# Substitutions in a nanobody designed against an ESAT-6-like protein

The target was an ESAT-6-like protein from Chloroflexota.

Target sequence: MGAPKIQADYDSLDQIAANFSKESDQTKQLLQRVKSCVDQLRNGGWIGKGAESFYKEMEEVVNPAMQRMMSALAEASSATKRVAEALRKAEEEGCALFS

Starting nanobody, with residues numbered sequentially along each chain: QVQLQESGGGLVAAGGSLRLSCAASGNTLKYLNVGWYRQAPGKERELVASITFLDDTLYADSVKGRFTISRDNAKNTVYLAMASLKPEDTAVYYCAAGVTSSSEETLANPGAWDYWGQGTQVTVSS

The two are predicted to dock like this:
């Protein structure tokens, strides 16, 4: 039985980067659905101290926290892609040294 | 981590139009709020327009109806279309991006933004 080739490490990193990007997009889609639900509450006339507290919590706490998570997942994807590219360049440079 | 570069500034006659671009590199603008600020000589920097990551827009009263902010995530770019330009629109225009509250008070606070561009000059001649 031969050992796995180092090429599988690049494919794994590409898949991990794709997963981070996918999770970031899914989180944005979730927030778009939540925004739609909140808009229905506003348009349906839910008012008073409880409603205003809920809208404020969504705008000032929940949405920025979710936005920060989306941004972090996108950065994780980008960082993982940079690692994969650096490994590919190092392999290419090693091959060129033998020519 | 995000670098912003404005373009599209220049000299234009009063009543004319310009379209500013804010192109991002290093990461996506898809999940960020983006704002356009301007600063005239001797004046404080002021918010002109903003667009949230959920595409809600806000405009300063002085530009409402004349300026339009838009986002193109495929090009990683935000635009400011400026029409019916006046001499008082003369300023250096800056692009800003970040994670911030969507409240008008916070979006108008220059200290709330994570990334800034270098600025592009817009000059409106009479």

All structures and effects on binding described here came from computation rather than measurement.

## 1. Y31I + L32V

With Y31I + L32V in place, predicted binding was far weaker than for the starting design. In the binder's CDR1 loop, Y31 had hydrogen-bonded to target S24 and D25 and lain against K28, M70 and A74, whereas its neighbour L32 only grazed the surface. Isoleucine lacks both ring and hydroxyl, but the variant could not be placed reliably, and either substitution may have been responsible.

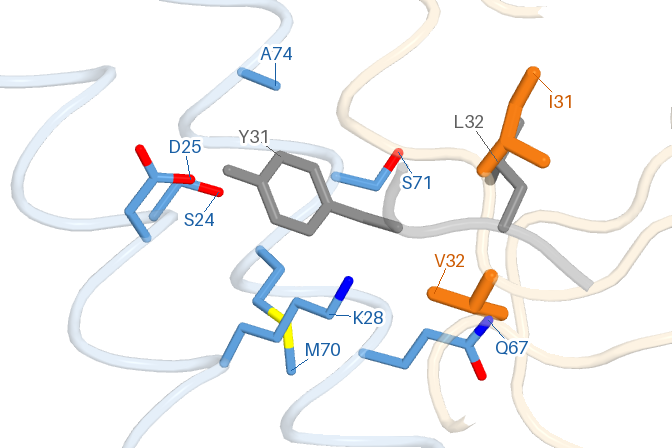
Y31I + L32V laid onto the earlier pose near target S24, D25, Q67 and M70, with old side chains gray, new ones orange and target residues blue. Only one of the repeated predictions is pictured each time, with dashes for its possible hydrogen bonds; only those that persist from model to model count as bonds in the text.

## 2. Y31N + S101T

When Y31N + S101T was introduced into the starting design, predicted binding declined. Asparagine can form hydrogen bonds but offers much less packing surface than the binder's Y31. In CDR3, S101 had only brushed target E59, E60 and P64. No dependable complex emerged, so lost packing remained a conjecture.

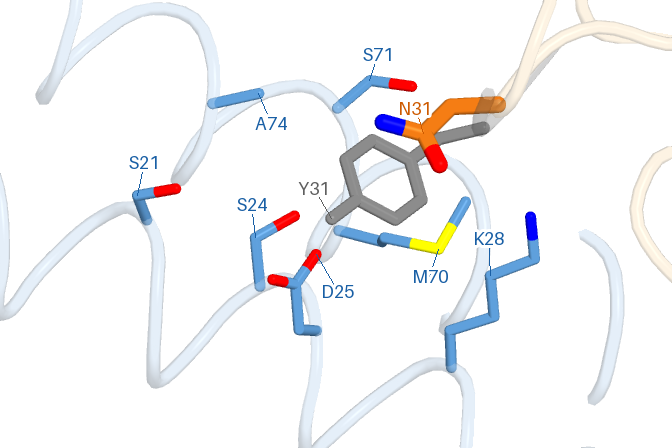
Y31N beside target S24, D25, K28 and M70.

## 3. Y31N + S101V

There was reason to expect that Y31N + S101V made binding far weaker than that of the starting design. The variant had no well-defined binding mode. It differed from the preceding one only at binder position 101, where a methyl replaced threonine's hydroxyl, so the larger decline suggested that a polar group better suited the acidic surroundings of target E59 and E60.

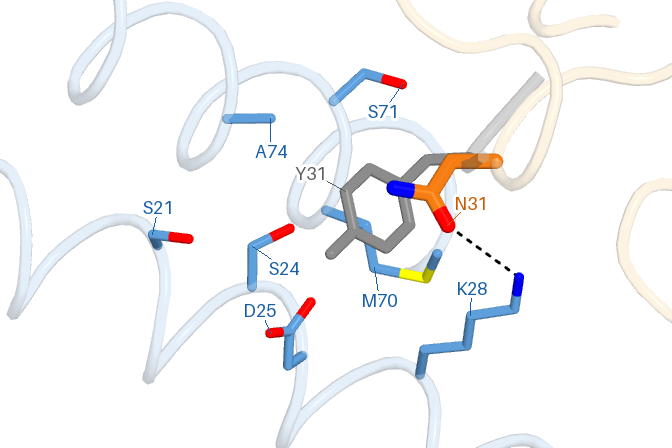
Y31N among target S21, S24, D25 and A74.

## 4. Y31V + L32Y + V99L

With Y31V + L32Y + V99L in place, modelled binding was about the same as for the starting design, which was retained. Binder V31 gave up the hydrogen bonds to target S24 and D25 but kept its backbone bond to Q67 and packed against M70 and S71. Binder L99 met target S71 instead of R68, while the new Y32 remained peripheral.

Elsewhere, binder N33 lost its bond to target Q67, but CDR2 gained packing and a salt bridge from its D55 to target K28. Gains may have balanced losses; in this setting, tyrosine at position 31 was dispensable.

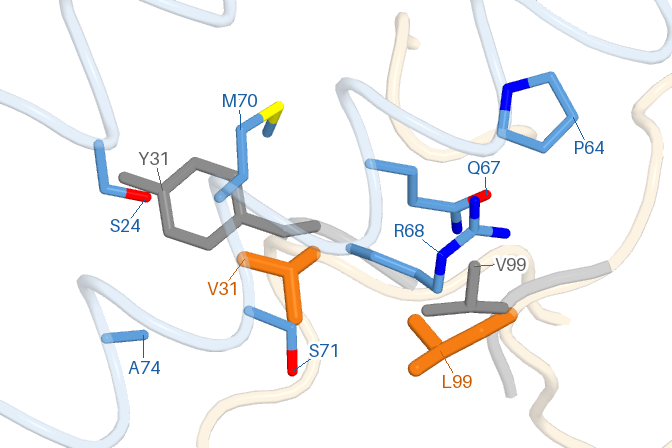
Y31V + V99L with target S24, Q67, R68, M70 and S71.

## 5. G26N + L32V + N33Y

When G26N + L32V + N33Y was introduced, computed binding fell sharply. Binder G26 and L32 had made only glancing contacts, but N33 had hydrogen-bonded to target Q67. A bulky tyrosine might have disrupted that bond, and replacing glycine might have restricted the loop. Without a trustworthy pose, these possibilities could not be separated.

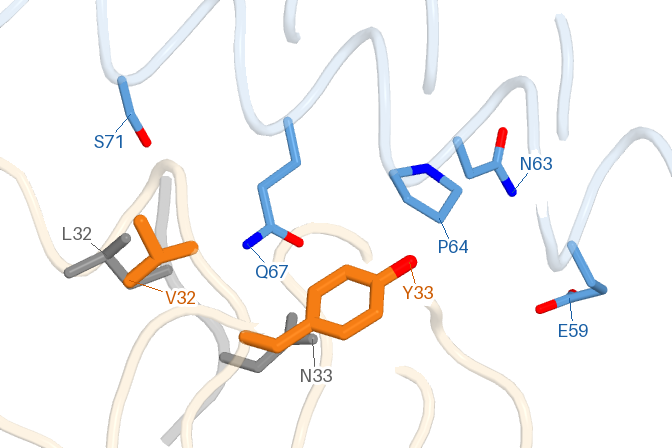
N33Y + L32V near target N63, P64, Q67 and S71.

## 6. L32N + F53H + L54I

The combination L32N + F53H + L54I was expected to make binding much weaker. In the binder's CDR2, F53 had rested on target L31, Q67 and M70, and L54 on target Q32 and K35. The more polar histidine was plausibly a poor partner for leucine and methionine, although it was not tested alone and the variant's placement was uncertain.

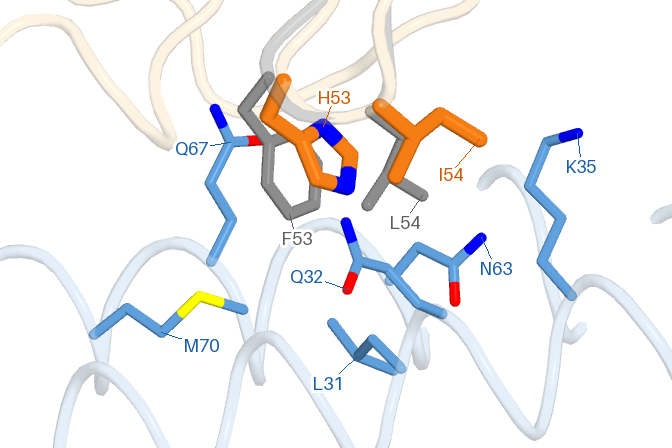
F53H + L54I laid onto the earlier pose, with target L31, Q32, K35 and M70.

## 7. L54F + T100L

With L54F + T100L in place, predicted binding was stronger than for the starting design. Binder F54 kept leucine's contacts with target Q32 and K35 and also reached target L31, whereas binder L100 only skimmed P64 and Q67. Broader hydrophobic packing by the ring was a plausible explanation, though neither substitution was isolated.

Binder F53 also gained a backbone hydrogen bond to target K28, binder S101 settled against E60, and binder N27 exchanged its hydrogen bond to E75 for packing. This variant became the working design.

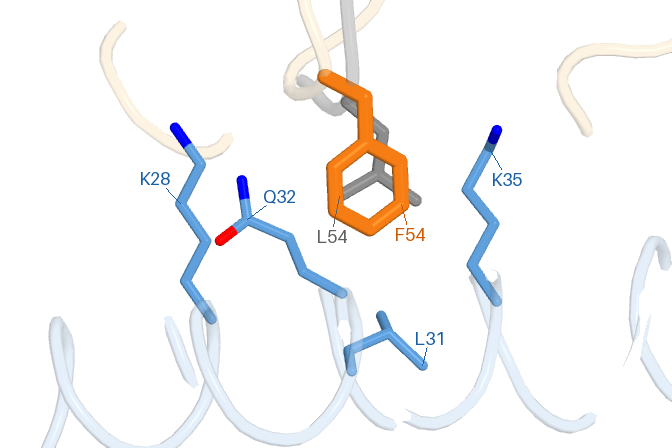
L54F beside target K28, L31, Q32 and K35.

## 8. F54S + L100Q

When F54S + L100Q was introduced into the working design, predicted binding declined steeply. Binder S54 no longer reached target L31 and scarcely met Q32 or K35, while binder Q100 stayed as marginal as leucine had been. CDR3 also lost contacts with target E59 and E60. The result was consistent with a need for hydrophobic bulk at position 54, although the CDR3 substitution may have contributed.

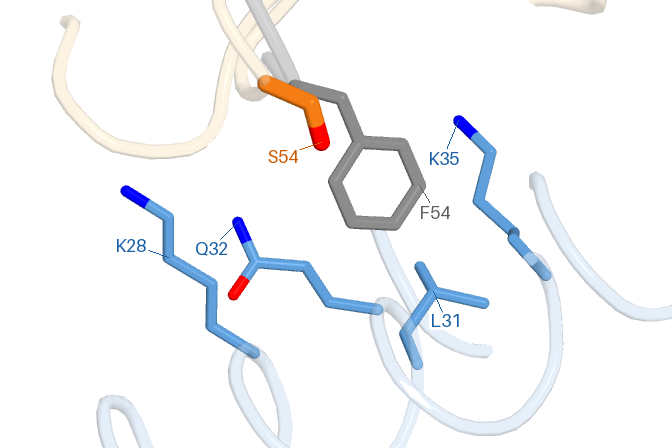
F54S beside target K28, L31, Q32 and K35.

## 9. N27I + V99I + S101L

There was reason to expect that N27I + V99I + S101L weakened binding greatly. Binder N27 had hydrogen-bonded to target S71, which an isoleucine side chain cannot do. Binder V99 had lain against target P64, Q67 and R68, and S101 against the acidic E60. Making the polar positions hydrophobic may have been costly, but no reliable complex was available to show this.

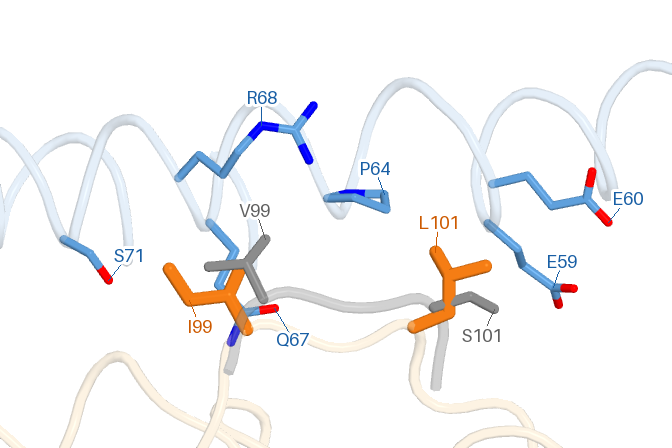
V99I + S101L with target E59, E60, P64, Q67 and R68.

## 10. Y31Q + L32V + F54V

With Y31Q + L32V + F54V in place, computed binding was far weaker than for the working design. The binder lost one ring that had covered target S24, K28, M70 and A74, and another that had covered target L31, Q32 and K35. Reduced packing was a possible cause, though the new contacts were unresolved. L32V had also appeared in earlier steep declines, never alone.

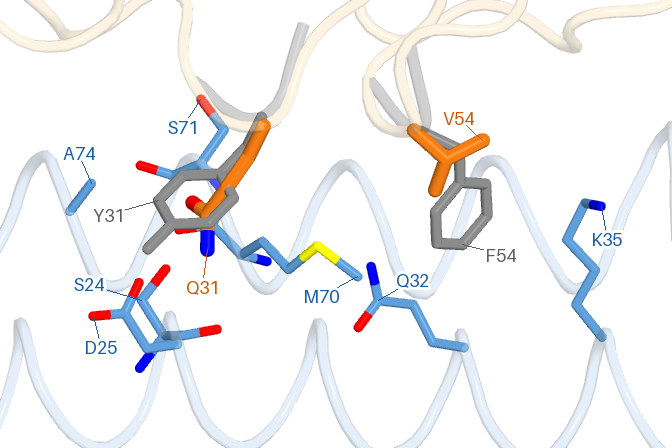
Y31Q + F54V laid onto the earlier pose, with target S24, D25, Q32, K35 and M70.

## 11. D56L + S101R + S103Y

When D56L + S101R + S103Y was introduced, modelled binding dropped markedly. In the working design, binder D56 had lightly touched target K35, S101 had contacted E60, and the backbone of S103 had bonded to E59. Arginine might seem suited to those glutamates, but the combination yielded no credible pose. The larger side chains may have crowded this part of CDR3.

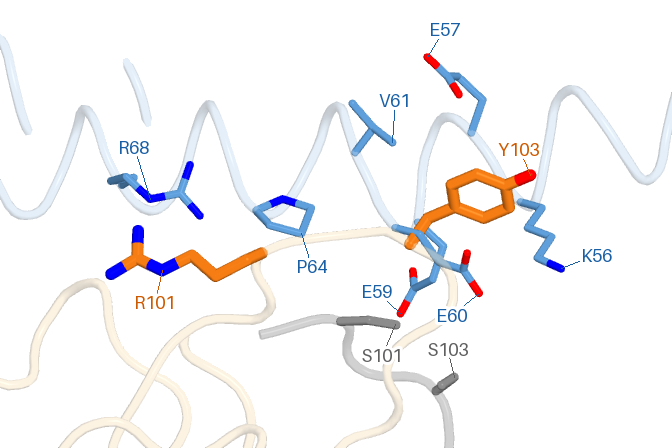
S101R + S103Y laid onto the earlier pose, with target E57, E59, E60 and P64.

## 12. Y31W + L100Q + S101Y

The combination Y31W + L100Q + S101Y was expected to make binding far weaker. Tryptophan kept binder position 31 aromatic but demanded more room near target S24, K28 and M70, as tyrosine at 101 did near E60. Binder L100 had made little contact. Crowding was conceivable, but the complex was too uncertain to establish it.

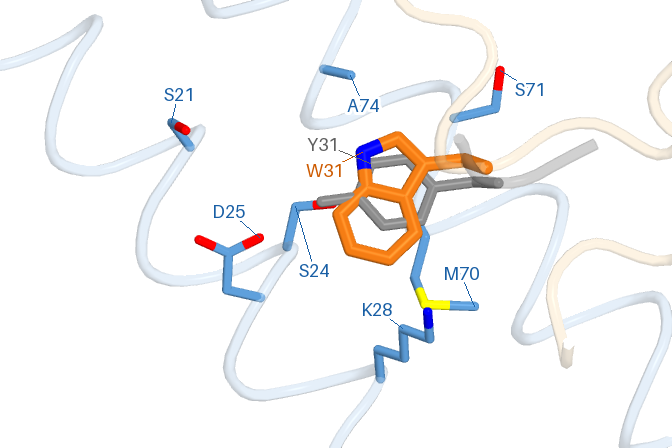
Y31W among target S24, D25, K28, M70 and A74.

## 13. N33S + G98N

With N33S + G98N in place, predicted binding was much weaker than for the working design. Both binder residues had hydrogen-bonded to target Q67, G98 through its backbone. Serine may have been too short to keep the first bond, and asparagine may not have fitted where glycine had. The variant could not be positioned with confidence, leaving both explanations open.

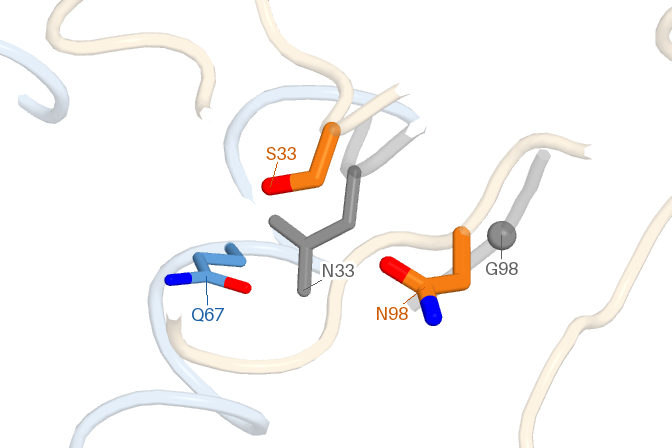
G98N + N33S around target Q67.

## 14. Y31F + L32F + V99F

When Y31F + L32F + V99F was introduced into the working design, predicted binding improved. Lacking a hydroxyl, binder F31 lost the hydrogen bonds to target S24 and D25, yet kept its backbone bond to Q67 and packed against S24, K28, M70 and S71. Binder F99 retained target Q67 and R68 and reached S71 in place of P64, while binder F32 stayed at the margin.

In CDR2, F53 traded its backbone bond to target K28 for packing, and F54 reached target N63. Aromatic packing along the helices apparently outweighed the lost bonds, although no single substitution could be credited. All three were carried forward.

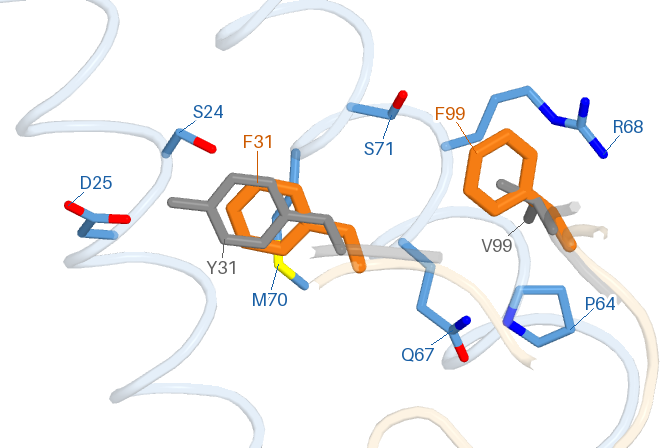
Y31F + V99F with target S24, D25, Q67, R68, M70 and S71.

## 15. K30Q + G111K + D114E

There was reason to expect that K30Q + G111K + D114E made binding stronger. Binder position 30 exchanged a salt bridge with target D25 for a hydrogen bond to K28, perhaps also easing repulsion between the lysines. Binder E114, one methylene longer than aspartate, formed a salt bridge with target R68 where there had been no steady contact.

Binder position 111 had no persistent contact before or after, and the binder's F31 and F54 lost packing on target S24 and Q32, respectively. The new polar pairings may together have accounted for the gain, and the variant became the working design.

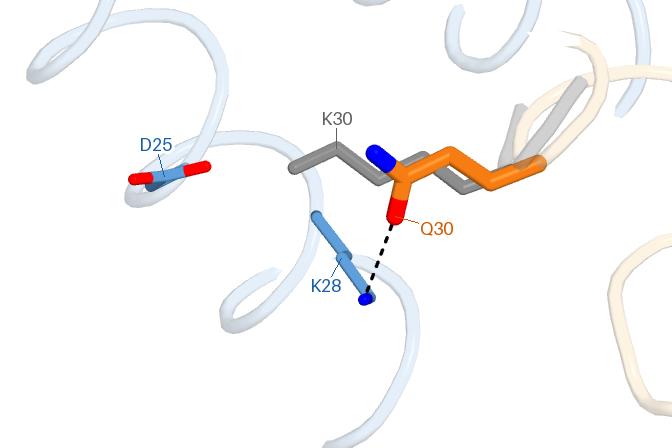
K30Q beside target D25 and K28.

## 16. F31Y + F54L + L100T

With F31Y + F54L + L100T in place, computed binding was weaker than for the working design. All three substitutions restored starting residues. Binder Y31 regained a hydrogen bond to target D25 but left S71, binder L54 met target Q32 instead of N63, and T100 remained peripheral. Although binder D56 recovered its salt bridge with target K35, F53 lost its packing on target K28, and binder S102 and S103 lost their bonds to E59. The recovered contacts seemingly did not offset these losses.

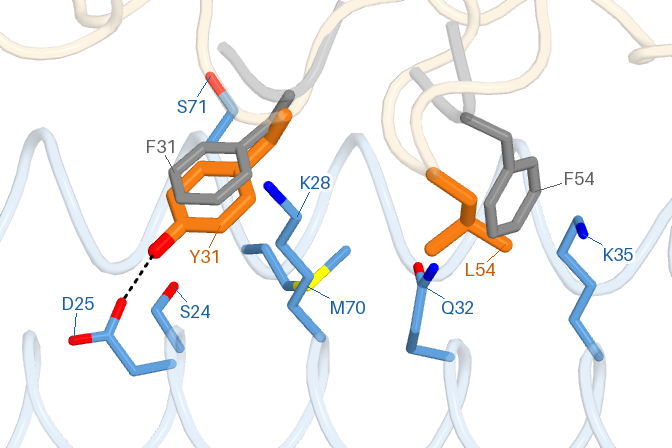
F31Y + F54L with target D25, K28, Q32, K35 and S71.

## 17. F32I + E114D

When F32I + E114D was introduced into the working design, predicted binding declined sharply. The shorter binder D114 lost the salt bridge to target R68. Binder I32, like phenylalanine, hardly touched target Q67 and S71, yet binder N27 lost a hydrogen bond to S71, F31 lost its packing there, and Q1 lost a backbone bond to target E75. New contacts with target S24 and K28 did not compensate. Position 32 may have supported the shape of CDR1, but its effect could not be separated from that of the missing salt bridge.

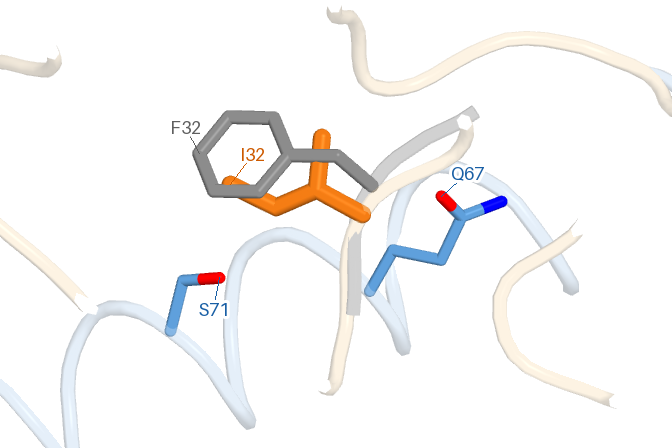
F32I near target Q67 and S71.

## The final design and the target's preferences

The best design was variant 15, which carried K30Q + Y31F + L32F + L54F + V99F + T100L + G111K + D114E. Its predicted binding was far stronger than that of the starting design, and its interface was modelled with moderate confidence.

Final sequence: QVQLQESGGGLVAAGGSLRLSCAASGNTLQFFNVGWYRQAPGKERELVASITFFDDTLYADSVKGRFTISRDNAKNTVYLAMASLKPEDTAVYYCAAGFLSSSEETLANPKAWEYWGQGTQVTVSS

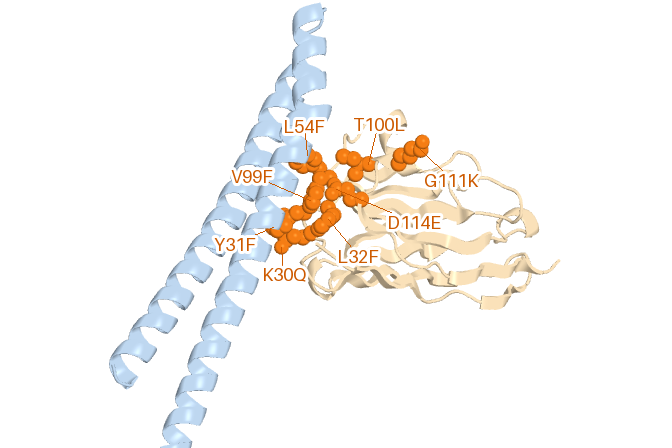
The final complex, with the target pale blue, the binder pale orange and side chains that differ from the start shown as orange spheres.

The predictions favored a binder that laid aromatic rings across the target's helices. Binder F31 covered target K28, M70 and S71; F53 covered target K28, L31, Q67 and M70; F54 covered target L31, K35 and N63; and F99 covered target Q67, R68 and S71. Around these rings, they favored polar residues of suitable reach: binder N27, Q30 and N33 bonding to target S71, K28 and Q67, respectively, serines at binder positions 101 to 103 beside target E59 and E60, and a glutamate at binder position 114 long enough to pair with target R68.

Because substitutions were always combined, the choices to avoid were less certain individually. The predictions disfavored variants with small residues at binder position 54, bulky or hydrophobic residues at 101, valine or isoleucine at 32, or replacements for N33 and G98 beside target Q67. Overall, they favored broad phenylalanine packing, even at the expense of hydrogen bonds to target S24 and D25, bordered by well-matched polar contacts.